A phenylalanine in a loop was the most distinctive residue of the site, which also included aliphatic and charged side chains on neighbouring strands. The target was a PqqD family protein from Bacteroidota, and the binder was a helical minibinder of 93 residues.

Target sequence: MRIKSNFELRDICNQKVIIAQGLENIDFNKIIALNESSAYLWQQIVDKSFTEADLVTLLCKTYEVDEATATKDIKNFIKTLRELNLIED

Starting design: SESDKTLDKFVNFMADAIPPGDKISKKVLSLIKSLISKMSGKYKKEAASAAKKLLSIMKKDPNRKKNILFYLLAFAAVLEKVLEKQEAEAAAQ

All structures and changes in binding were computed predictions, not experimental observations. In the starting design, binder helix 5 lay across the target's strands and reached the loop carrying F28. Helix 3 also met target F28, and helix 2 lay against target C13 and Q15. Each mutant was made from, and compared with, the current lead, initially the starting design.

## Mutant 1: K81V

Binder K81, in helix 5, formed a salt bridge with target E8, hydrogen-bonded to the Q21 backbone and lay against I19, Q21 and L23, close to the like charge of R10. With valine there, predicted affinity was essentially unchanged, and the edit was not kept. V81 retained only target L23, while binder E80 gained target I12. Relief of charge repulsion may have offset the lost contacts.

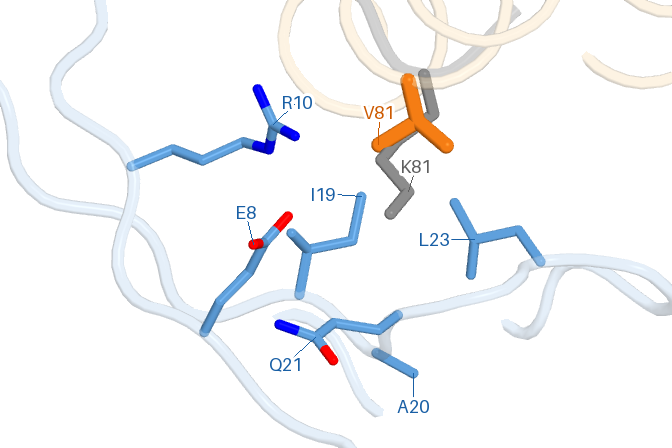
K81V near target E8, R10, I19, Q21 and L23, with the old side chain in gray, the new one in orange and target residues in blue. In every panel, a dashed line is a polar contact in that particular model; the text follows the consensus of the predictions, so the two can differ.

## Mutant 2: F75V/A76W

In helix 5, binder F75 grazed target F28, and binder A76 rested on target I12. The paired edits brought a large predicted loss and were discarded. No reliable bound arrangement emerged. Tryptophan may have been too bulky beside I12, although its effect was not separated from that of F75V.

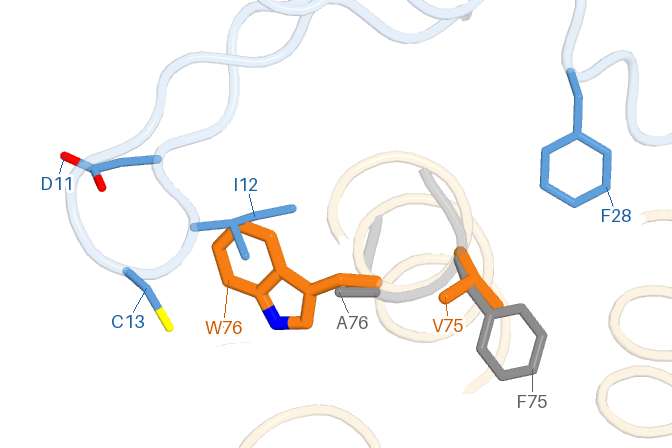
F75V/A76W laid onto the earlier design's pose, with target D11, I12, C13 and F28.

## Mutant 3: E80S

Serine replaced binder E80, a helix 5 salt-bridge partner of target R10. Predicted affinity fell, and glutamate was retained. S80 still hydrogen-bonded to R10, but binder A76 lost target I12. A neutral hydroxyl was probably a poor substitute for a carboxylate opposite arginine.

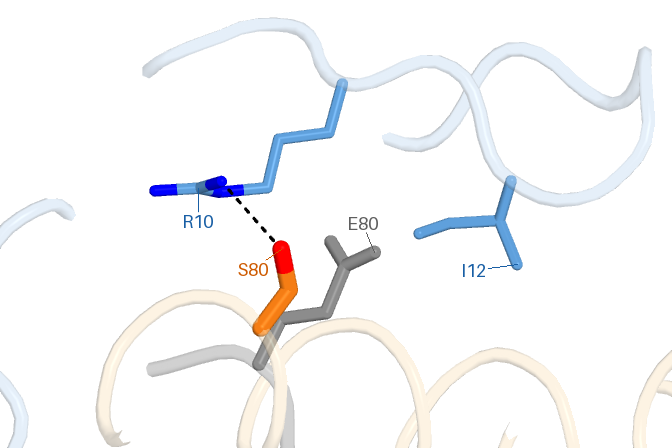
E80S with target R10 and I12.

## Mutant 4: K81G

This edit removed the binder side chain that reached target E8, I19, Q21 and L23. The modelled interface deteriorated, so the current lead stood. G81 only brushed target R10, although binder A50 and A77 gained target L23 and I19, respectively. Unlike valine, glycine offered no nonpolar side chain, and it may also have destabilized helix 5.

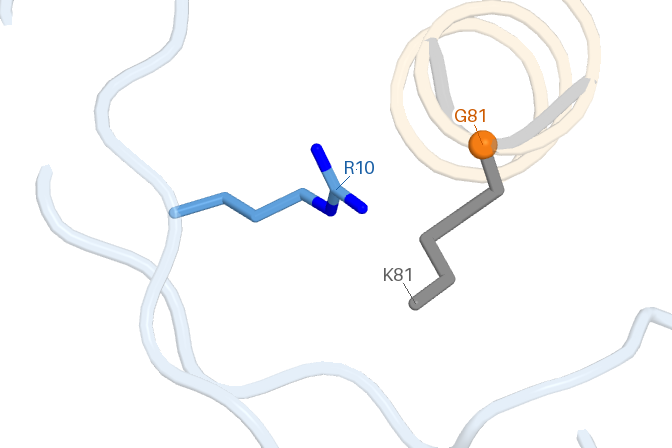
K81G beside target R10, with the old binder laid onto the new pose.

## Mutant 5: V78M/K81Y

Binder V78, which sat against target I26 and F28, was changed together with K81, the partner of target E8. The combination was expected to reduce affinity and was dropped. M78 met target L23 and I26 but not F28, and Y81 lay on target Q21 and G22 without a salt bridge. Either loss could have outweighed the new contacts of binder E46 with target L23 and binder A77 with target I19.

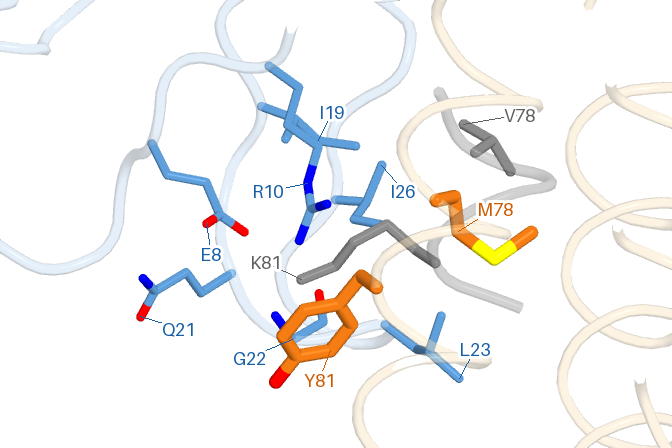
V78M/K81Y with target E8, Q21, G22, L23 and I26.

## Mutant 6: L54I

Binder L54, in helix 3, leaned on target F28 and was exchanged for its isomer. The result was a predicted loss, and leucine stayed. I54 still met F28, and binder E46 and E80 gained target L23 and I12, so the contacts did not explain the outcome. The lower helix propensity of a β-branched residue was one possible cause.

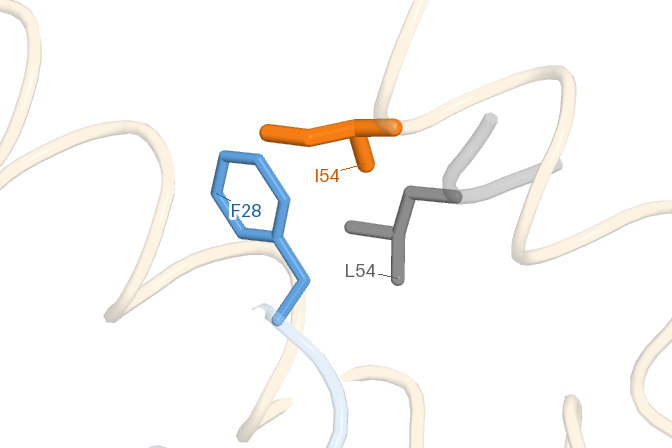
L54I with target F28.

## Mutant 7: K27S

In helix 2, binder K27 lay against target C13. Shortening it to serine left predicted affinity about level, and the current lead was unchanged. S27 scarcely reached C13, which suggested that this lysine contact contributed little.

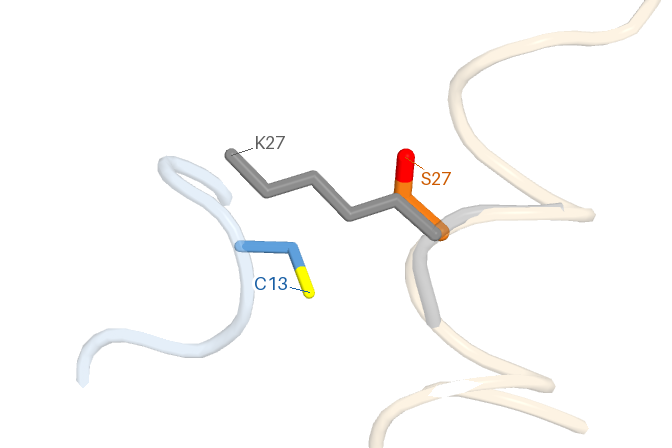
K27S with target C13.

## Mutant 8: F70H

Histidine replaced binder F70, a helix 5 residue resting on target I31. The modelled interface improved, and this mutant became the current lead. H70 made only light contact with target F28, I31 and I32, while binder K53 gained F28. A smaller, polar ring may have better suited the loop backbone, to which H70 hydrogen-bonded in later models.

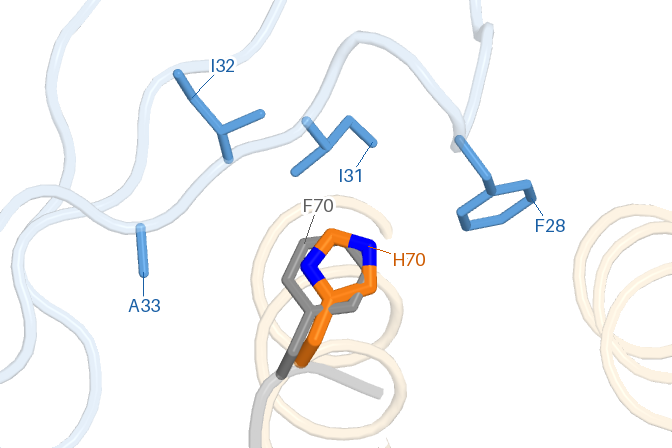
F70H with target F28, I31, I32 and A33.

## Mutant 9: A74L/A77Q

Both edits enlarged helix 5 alanines: binder A74 sat against target F28 and I31, and binder A77 skimmed target R10, I12, V17 and I19. Predicted affinity fell sharply, and neither edit was kept. The binder could not be placed with confidence. Larger side chains probably held the helix off the target, though the blame could not be assigned to either edit.

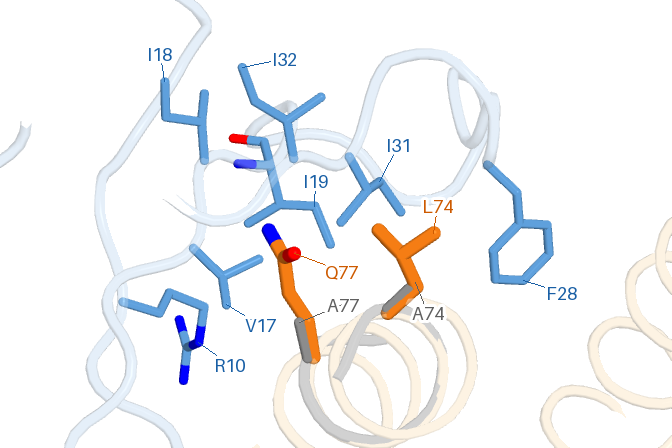
A74L/A77Q laid onto the earlier design's pose, with target R10, V17, I19, F28 and I31.

## Mutant 10: K81V

Valine again replaced binder K81, now in the F70H background, where the lysine paired with target E8, bonded to the Q21 backbone and lay along R10, I19, Q21 and L23. The edit was expected to reduce affinity and was rejected. V81 kept only target R10 and L23, although binder H70 gained hydrogen bonds to the target backbone at F28 and I31, and binder V78 reached L23. Because the same edit had been neutral earlier, the value of lysine apparently depended on the background.

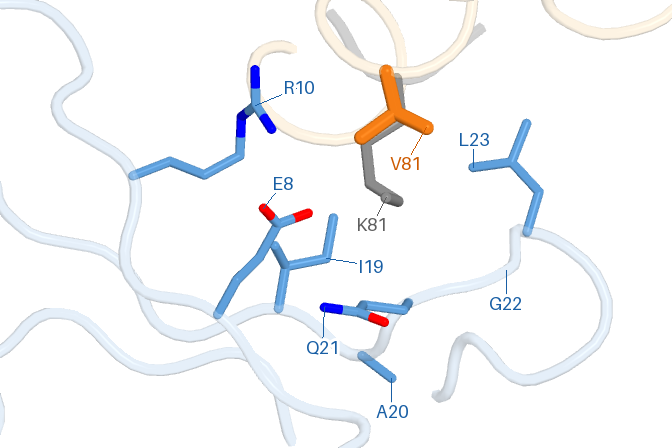
K81V with target E8, R10, I19, Q21 and L23.

## Mutant 11: V28I/A76L

Binder V28, in helix 2, contacted target C13, and binder A76 lightly touched target I12. With both enlarged, the modelled interface deteriorated severely, and the current lead stood. No dependable pose was obtained. As with A76W, crowding at position 76 was plausible, but neither substitution there was tested alone.

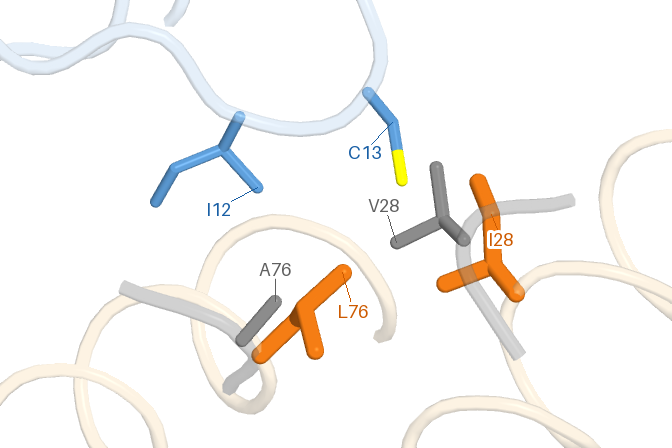
V28I/A76L with target I12 and C13.

## Mutant 12: E46L/Y71N

Binder E46, in helix 3, only just reached target L23, and binder Y71, in helix 5, had no persistent target contact. Predicted affinity rose, and both edits entered the current lead. L46 settled against L23, whereas N71 made no lasting contact. Binder A50 and R64 gained target F28, with R64 also bonding to its backbone, while binder K81 lost its hydrogen bond to target Q21. A nonpolar partner for L23 was a likely benefit, but an indirect effect of Y71N could not be excluded.

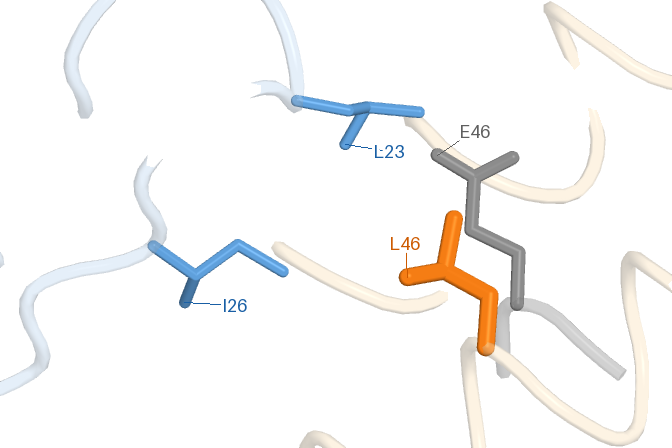
E46L with target L23 and I26.

## Mutant 13: A77L

In the current lead, binder A77 rested on target I12. Leucine at this position produced a large predicted loss and was not adopted. L77 contacted target R10, I12, V17 and I19, but binder K27 lost target C13, and binder K81 no longer lay against target R10 and Q21. The added bulk probably acted as a wedge, gaining local contacts at the expense of the overall fit.

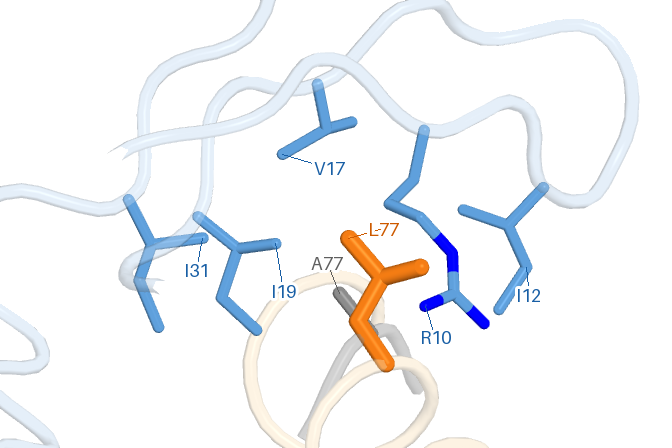
A77L with target R10, I12, V17, I19 and I31.

## Mutant 14: H70K/A74S

Binder H70 hydrogen-bonded to the backbone of target I31, and binder A74 nestled against target F28 and I31. Predicted affinity fell with the double edit, which was set aside. K70 merely grazed the loop, S74 kept the alanine's contacts, and binder R64 lost target F28. Weaker anchoring of the loop may have outweighed new hydrogen bonds from binder K81 to the target backbone at A20 and G22.

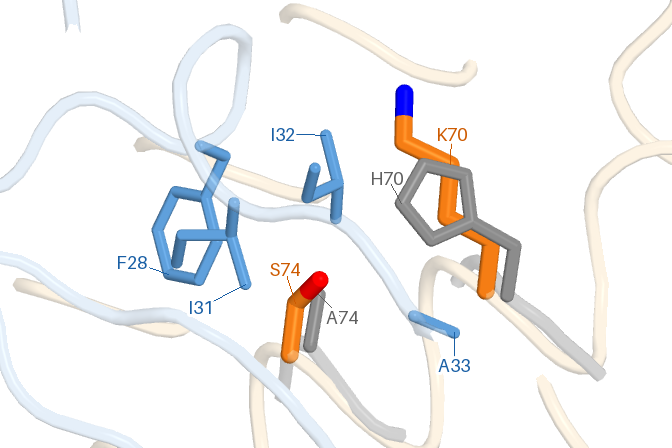
H70K/A74S with target F28, I31, I32 and A33.

## Mutant 15: A50F

Phenylalanine replaced binder A50, a helix 3 residue touching target F28. The edit was expected to enhance affinity and was carried into the current lead. F50 spanned target L23, I26 and F28. Binder K81 regained its hydrogen bond to the target Q21 backbone, while binder F75 lost F28. The ring probably filled available space against this hydrophobic patch.

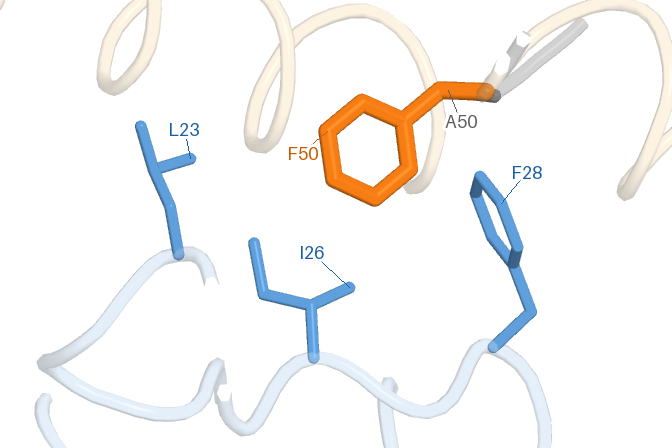
A50F with target L23, I26 and F28.

## Mutant 16: I57V

Binder I57, further along helix 3, also lay against target F28. Trimming it to valine made no appreciable difference to predicted affinity, and isoleucine was retained. V57 only brushed target F28 and N29, suggesting that close contact here was dispensable.

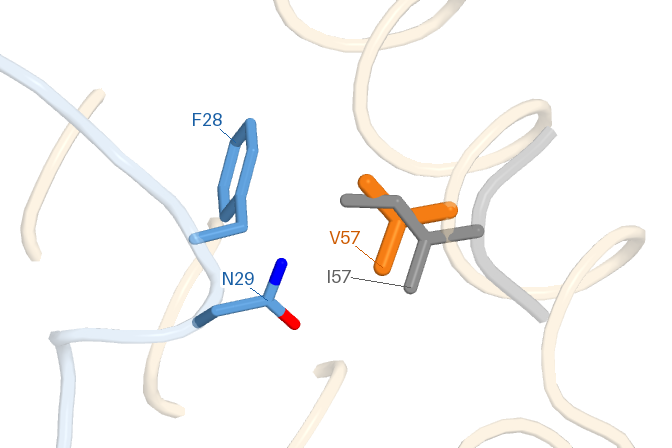
I57V with target F28 and N29.

## Mutant 17: A74V/A77L

Binder A74 faced target F28 and I31, and binder A77 faced target I12. Predicted affinity fell steeply when both were replaced, and the current lead was kept. V74 preserved the loop contacts, and L77 again reached target R10, I12, V17 and I19. Binder L31 gained target I12, but binder K27, L73 and K81 lost their close contacts with target C13, I12 and R10, respectively. The resemblance to A77L alone suggested that leucine could account for the loss, leaving the effect of A74V unresolved.

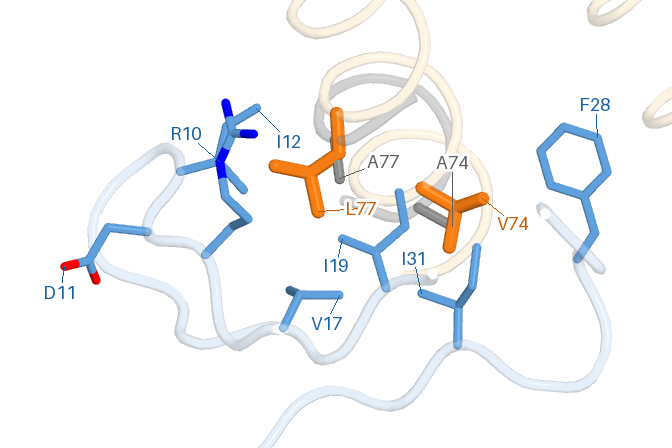
A74V/A77L with target R10, I12, V17, I19, F28 and I31.

## Final design and preferences of the target

The best design was mutant 15, which carried E46L/A50F/F70H/Y71N. It showed a large predicted gain over the starting design, and its interface was modelled with confidence.

Final sequence: SESDKTLDKFVNFMADAIPPGDKISKKVLSLIKSLISKMSGKYKKLAASFAKKLLSIMKKDPNRKKNILHNLLAFAAVLEKVLEKQEAEAAAQ

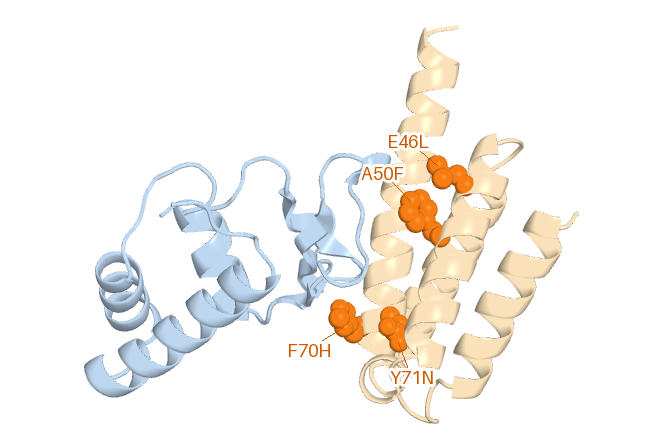
The whole final complex, with the target in pale blue, the binder in pale orange and side chains that differ from the start as orange spheres.

The predictions favored hydrophobic cover for target L23, I26 and F28. This came from an aromatic ring at binder position 50, supported by L54, A74 and V78, with leucine preferred to isoleucine at 54. L46 was favored together with N71, though it was not among the final contacts. The loop backbone suited hydrogen-bonding partners: binder H70 at target I31 and binder R64 at target F28.

Over the strands, the favored design placed binder L73 against target I12, Q15 and V17, and paired binder E80 and E84 with target R10, with glutamate preferred to serine at 80. No tested replacement bettered binder K81, which combined a charge for target E8 with a long aliphatic stem. Binder positions 27 and 57 tolerated shorter side chains.

The predictions disfavored glycine at binder position 81 and, most strongly, added bulk where helix 5 approached the target closely. The case for alanine was direct at position 77 and rested on paired edits at 74 and 76. Overall, they favored keeping that face of helix 5 small and supplying extra hydrophobic bulk from helix 3.